Mutating a minibinder against a Nannocystis carbonic anhydrase

The target is a carbonic anhydrase from Nannocystis. Its site is mostly loops, with tyrosines and aliphatic side chains set among charged residues.

Target sequence: MPAPLVTPQRTQQSPIKLNTLKSYYAPELRPLEFQYTKVAGTLVGEELVLDRAGPVSQVVFDGMKCPLRKLHFHAPGEHRIDGMIAELELHLVHEILEYPDAYPSAYLFVGVMLAPTTDKTAPVHALAPWLRGHFDGRAVTRAARDARQDYEIDPSIYLPEDRAYFRYEGSMTTGDTEEIVTWTVLRDPKAVEGPGPLQLDPKTSRLVQPLMRRYVLRNFALIA

Starting minibinder, 89 residues: MDILAQQSFVSTNAEGETFSMTVVPTDETDPDGRPLYRVYLYDADDDDDDEPGPPYEAQVSPRRPDGTVEIRIRIGLTTITIPAVPLRR

All structures here, and every judgment of what a mutation does to binding, come from computation rather than measurement.

The binder's strands lie against target Tyr24, Tyr215 and Leu217, while its loops reach toward target Phe61, Met212 and Arg218. Each design mutates the running best, initially the starting binder.

The first design combines Asp47Tyr, at a loop position with no stable target contact, and Ile73Phe, at a strand position resting on target Tyr215. It scores far below the start. No reliable pose emerges, so contacts cannot explain the drop.

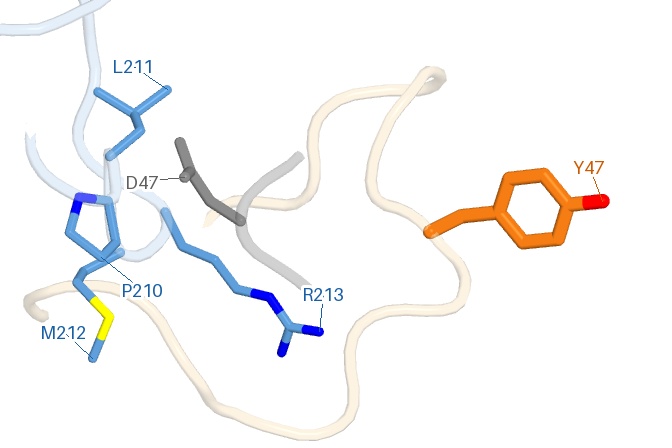
Asp47Tyr laid onto the earlier pose near target Pro210 to Arg213, with the old side chain gray, the new one orange and target residues blue. Each close-up shows one of several predicted models, with close polar atoms joined by dashes; the description keeps to bonds found in a majority of the models.

Asp48Glu lengthens a loop residue with no regular partner, and Gly53Ile replaces a glycine whose backbone hydrogen-bonds to that of target Met212. The pair is predicted to weaken binding greatly. Again the pose is uncertain, though a branched residue may forbid a loop conformation that glycine allows.

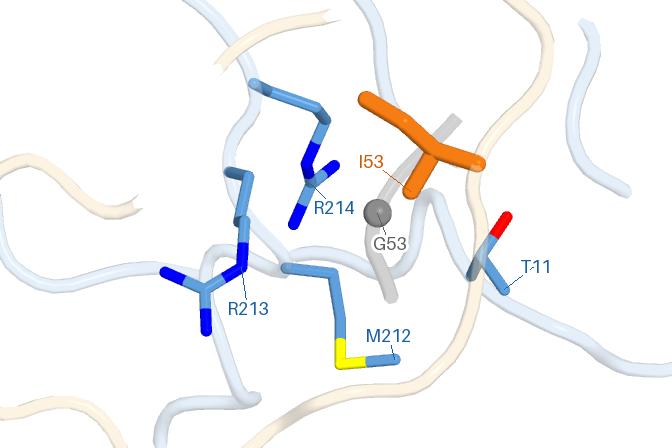
Gly53Ile beside target Thr11, Met212, Arg213 and Arg214.

Leu77Tyr changes a loop leucine that touches target Phe61, Met64 and Tyr103. This design is predicted to bind more tightly and becomes the running best. The tyrosine keeps those partners, adds target Ile96, Tyr99, Pro100 and Ser105, and hydrogen-bonds to the Ser105 backbone. Its ring probably fills this largely hydrophobic pocket better, with the hydroxyl providing a polar anchor.

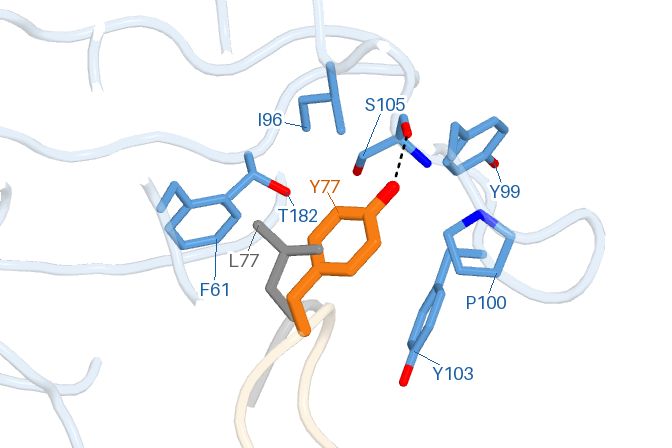
Leu77Tyr among target Phe61, Ile96, Tyr99, Tyr103 and Ser105.

Phe19Leu and Ile73Phe alter strand residues lying against target Tyr24 and Tyr215, respectively. The design scores far below the running best. Both contacts survive and Leu19 also reaches Tyr215, while binder Pro54 leaves target Arg214. Moving the aromatic ring may spoil the fit, but the contacts hardly explain so large a loss.

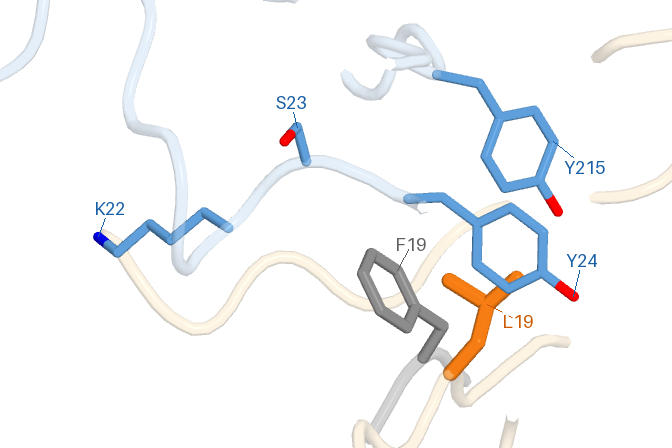
Phe19Leu beside target Ser23, Tyr24 and Tyr215.

Tyr77Ile replaces the tyrosine spanning the target pocket from Phe61 to Ser105. It is predicted to weaken binding. Isoleucine touches only target Phe61, Met64 and Tyr99 and loses the hydrogen bond, supporting the idea that tyrosine's reach and hydroxyl matter.

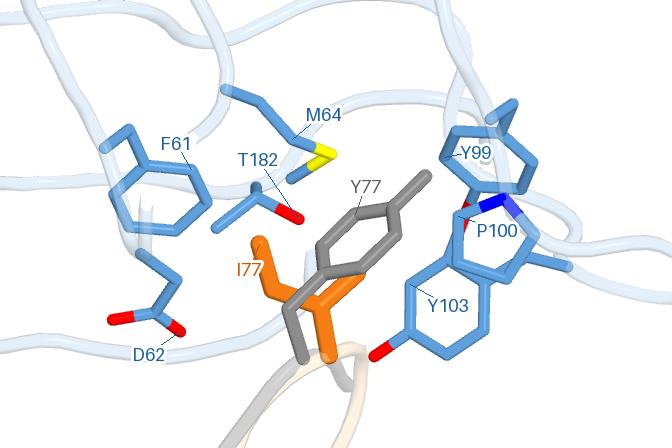
Tyr77Ile among target Phe61, Met64, Tyr99 and Tyr103.

Glu17Asp shortens a strand residue that grazes target Leu21, and Asp47Glu lengthens a loop residue with no lasting contact. Together they are predicted to strengthen binding, and both are carried forward. Asp17 lies against target Tyr24, hydrogen-bonds to the Tyr25 backbone and forms a salt bridge with Arg218. Binder Asn13 also bonds to that backbone, while Glu47 stays free. The shorter acid plausibly fits better, although the two mutations are not tested separately.

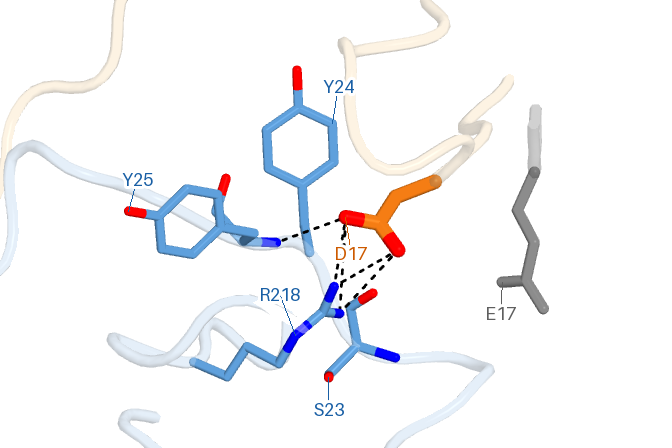
Glu17Asp near target Tyr24, Tyr25 and Arg218, with the old binder laid onto the new pose.

Glu15Tyr replaces a loop acid that touches target Tyr25 and Ala221, pairs with Arg218 and bonds to the Leu222 backbone. With it comes Tyr77Met, in the target's Phe61 pocket. The design is predicted to bind far more weakly. Tyr15 keeps only Tyr25, and Met77 stays in the pocket but loses target Ile96 and Ser105. Giving up polar anchors at both places probably contributes.

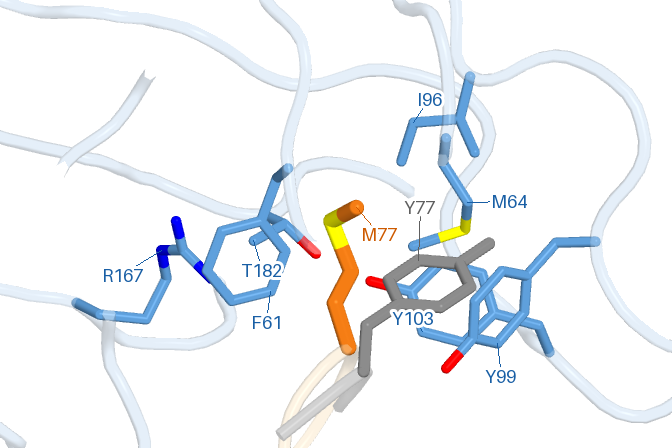
Tyr77Met among target Phe61, Met64, Tyr103 and Thr182.

Ser11Asp and Ile73Leu change strand residues that only brush target Tyr24 and Tyr215, respectively. The result scores below the running best. Both new side chains make fuller contact with those tyrosines, but binder Glu15 loses its salt bridge to target Arg218, which may outweigh the added packing.

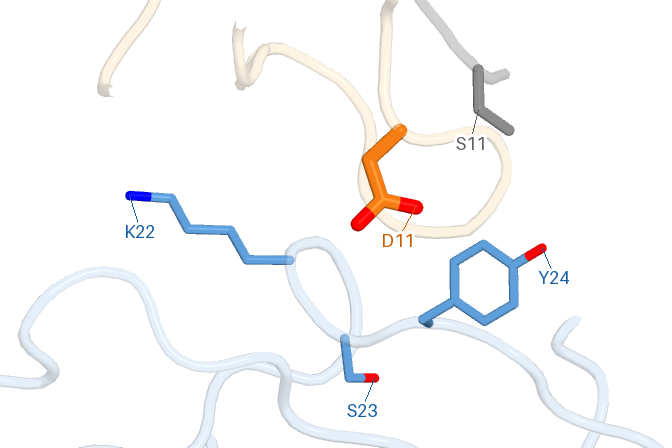
Ser11Asp near target Lys22, Ser23 and Tyr24, with the old binder laid onto the new pose.

Asp17Leu removes the acid engaging target Tyr24, Tyr25 and Arg218, while Pro52Glu changes a loop residue without a steady partner. Binding is predicted to weaken. Leu17 makes only glancing contacts, Glu52 grazes target Met212, and binder Asn13 lets go of Tyr24 and Tyr25. Leucine likely cannot sustain the polar network around the carboxylate.

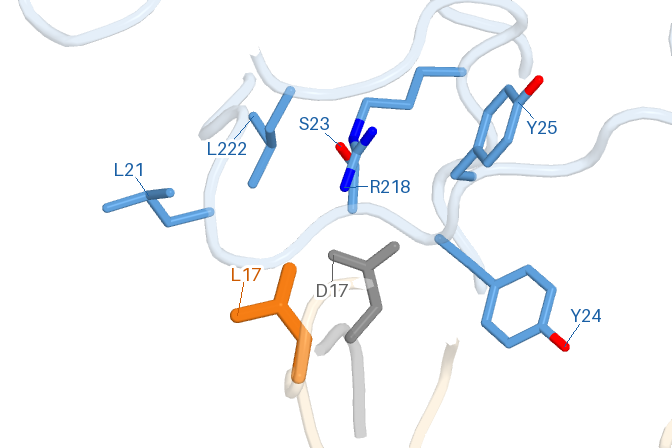
Asp17Leu beside target Tyr24, Tyr25, Arg218 and Leu222.

Glu51Asp shortens a loop residue on target Met212, and Pro54Leu replaces a proline against target Gln12 and Arg214. This design scores below the running best. Asp51 keeps Met212, but Leu54 retains only Gln12. Proline's rigid ring may help hold the loop against the target.

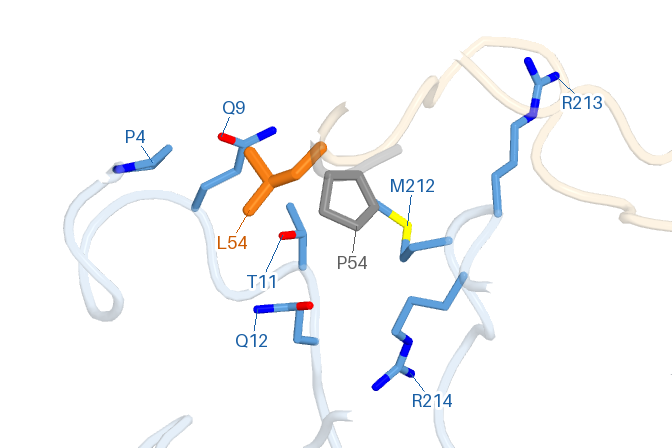
Pro54Leu near target Gln12, Met212 and Arg214.

Glu51Arg reverses the charge beside target Met212, and Ile82Ala trims a strand residue resting on target Tyr24. The design scores above the running best and takes its place. Arg51 keeps Met212 and makes a backbone hydrogen bond to target Arg213, while Ala82 scarcely reaches Tyr24. Binder Glu47 now pairs with target Lys17, and binder Asp48 engages Met212. A positive charge may settle this very acidic loop, though the alanine could also contribute.

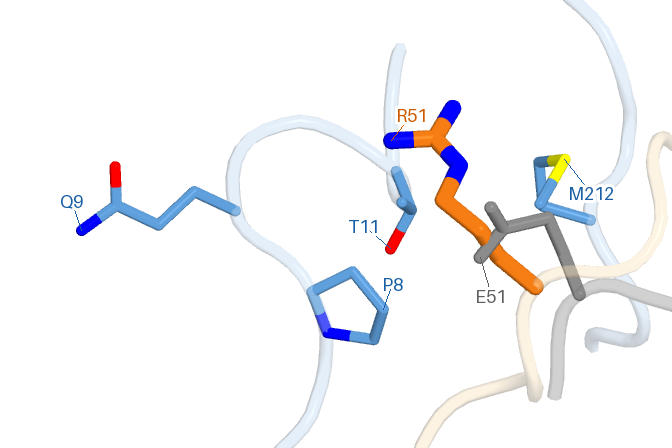
Glu51Arg near target Pro8, Gln9, Thr11 and Met212.

Pro54Glu and Tyr56Asp put acids in place of the proline on target Gln12 and Arg214 and a strand tyrosine that lies against target Tyr215 and bonds to its backbone. They are predicted to weaken binding sharply. Neither acid holds a target contact, and binder Glu47 and Asp48 lose partners too. This patch seems to need the packing that the rings provide.

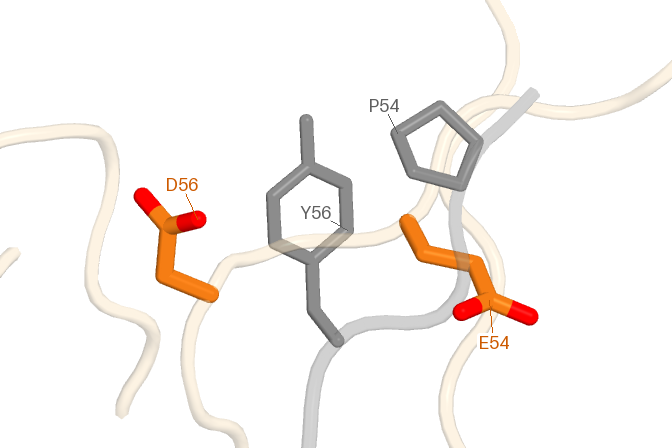
Pro54Glu and Tyr56Asp, with the old binder laid onto the new pose and no target residue close enough to draw.

Glu15Tyr, at the acid pairing with target Arg218, is now combined with Asp43Tyr, at a loop residue skimming target Arg213. The design is predicted to bind more weakly. Tyr15 again keeps only target Tyr25, and Tyr43 merely brushes target Lys22. The repeated loss suggests that a ring cannot replace Glu15's salt bridge and hydrogen bond.

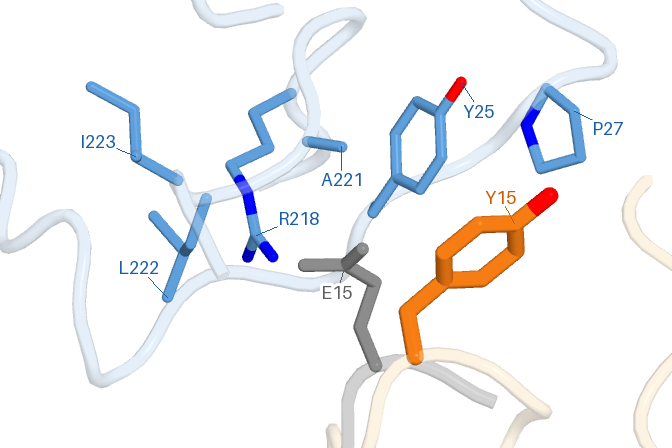
Glu15Tyr near target Tyr25, Arg218, Ala221 and Leu222.

Phe19Leu removes a ring touching target Tyr24 and Tyr215, while Asp49Asn neutralizes a loop residue that touches target Met212 and bonds through its backbone to Arg213. The pair scores below the running best. Leu19 keeps both tyrosines, but Asn49 only rests against Arg213, and binder Glu47 and Asp48 lose target Lys17 and Met212, respectively. Either poorer aromatic packing or a disturbed loop could be responsible.

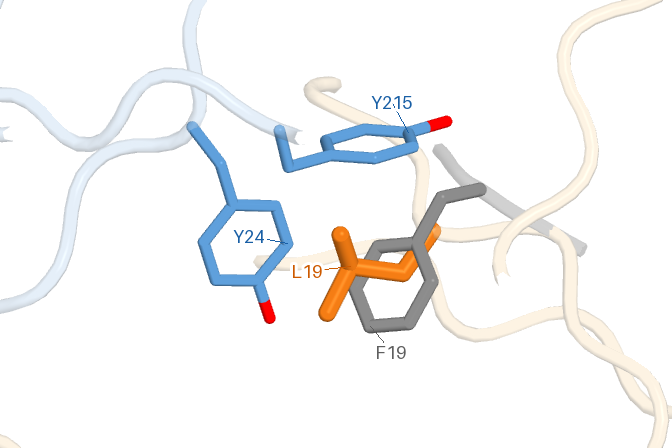
Phe19Leu beside target Tyr24 and Tyr215.

Gly53Glu and Gly76Asn add side chains to loop glycines, the first lightly touching target Met212 and Arg213, the second target Tyr103 and Glu169. This design is predicted to bind much more weakly. Asn76 gains a hydrogen bond to Glu169, but Glu53 only grazes target Thr11, binder Arg51 loses its bond to Arg213, and binder Pro54 leaves target Gln12. As with Gly53Ile, the loop may need glycine's backbone freedom.

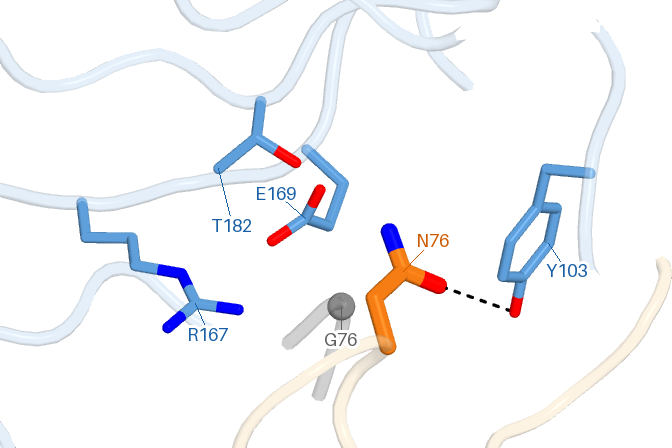
Gly76Asn near target Tyr103, Arg167, Glu169 and Thr182.

The best design overall carries Glu17Asp, Asp47Glu, Glu51Arg, Leu77Tyr and Ile82Ala. It scores far above the start, and its interface is predicted with confidence.

Its sequence: MDILAQQSFVSTNAEGDTFSMTVVPTDETDPDGRPLYRVYLYDADDEDDDRPGPPYEAQVSPRRPDGTVEIRIRIGYTTITAPAVPLRR

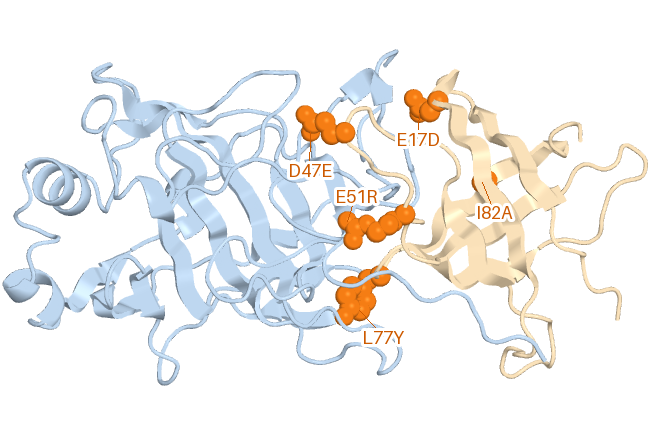
The final complex, with the target pale blue, the binder pale orange and side chains that differ from the start as orange spheres.

The predictions favor a tyrosine at binder position 77, filling the target's Phe61 pocket and bonding to the Ser105 backbone. This is the only preference isolated by single mutations, so the rest are more tentative. Target Arg218 appears to want acids, binder Glu15 and Asp17, with Asn13 helping to hold the target's Tyr25 backbone. Target Tyr24, Tyr215 and Leu217 suit aromatic and aliphatic cover from binder Phe19, Tyr56, Ile75 and Ile80. Along target Met212 to Arg214, the favored binder loop offers backbone-mediated hydrogen bonds and carries acids at 47 to 49, followed by Arg51, Gly53 and Pro54.

The predictions argue against replacing the binder's acids at 15 and 17 with bulky uncharged residues, adding a side chain at 53, removing the rings at 19, 54 and 56, or exchanging Ile73 for phenylalanine or leucine. A new contact is no guarantee of tighter predicted binding, particularly when an existing polar anchor is lost along the way.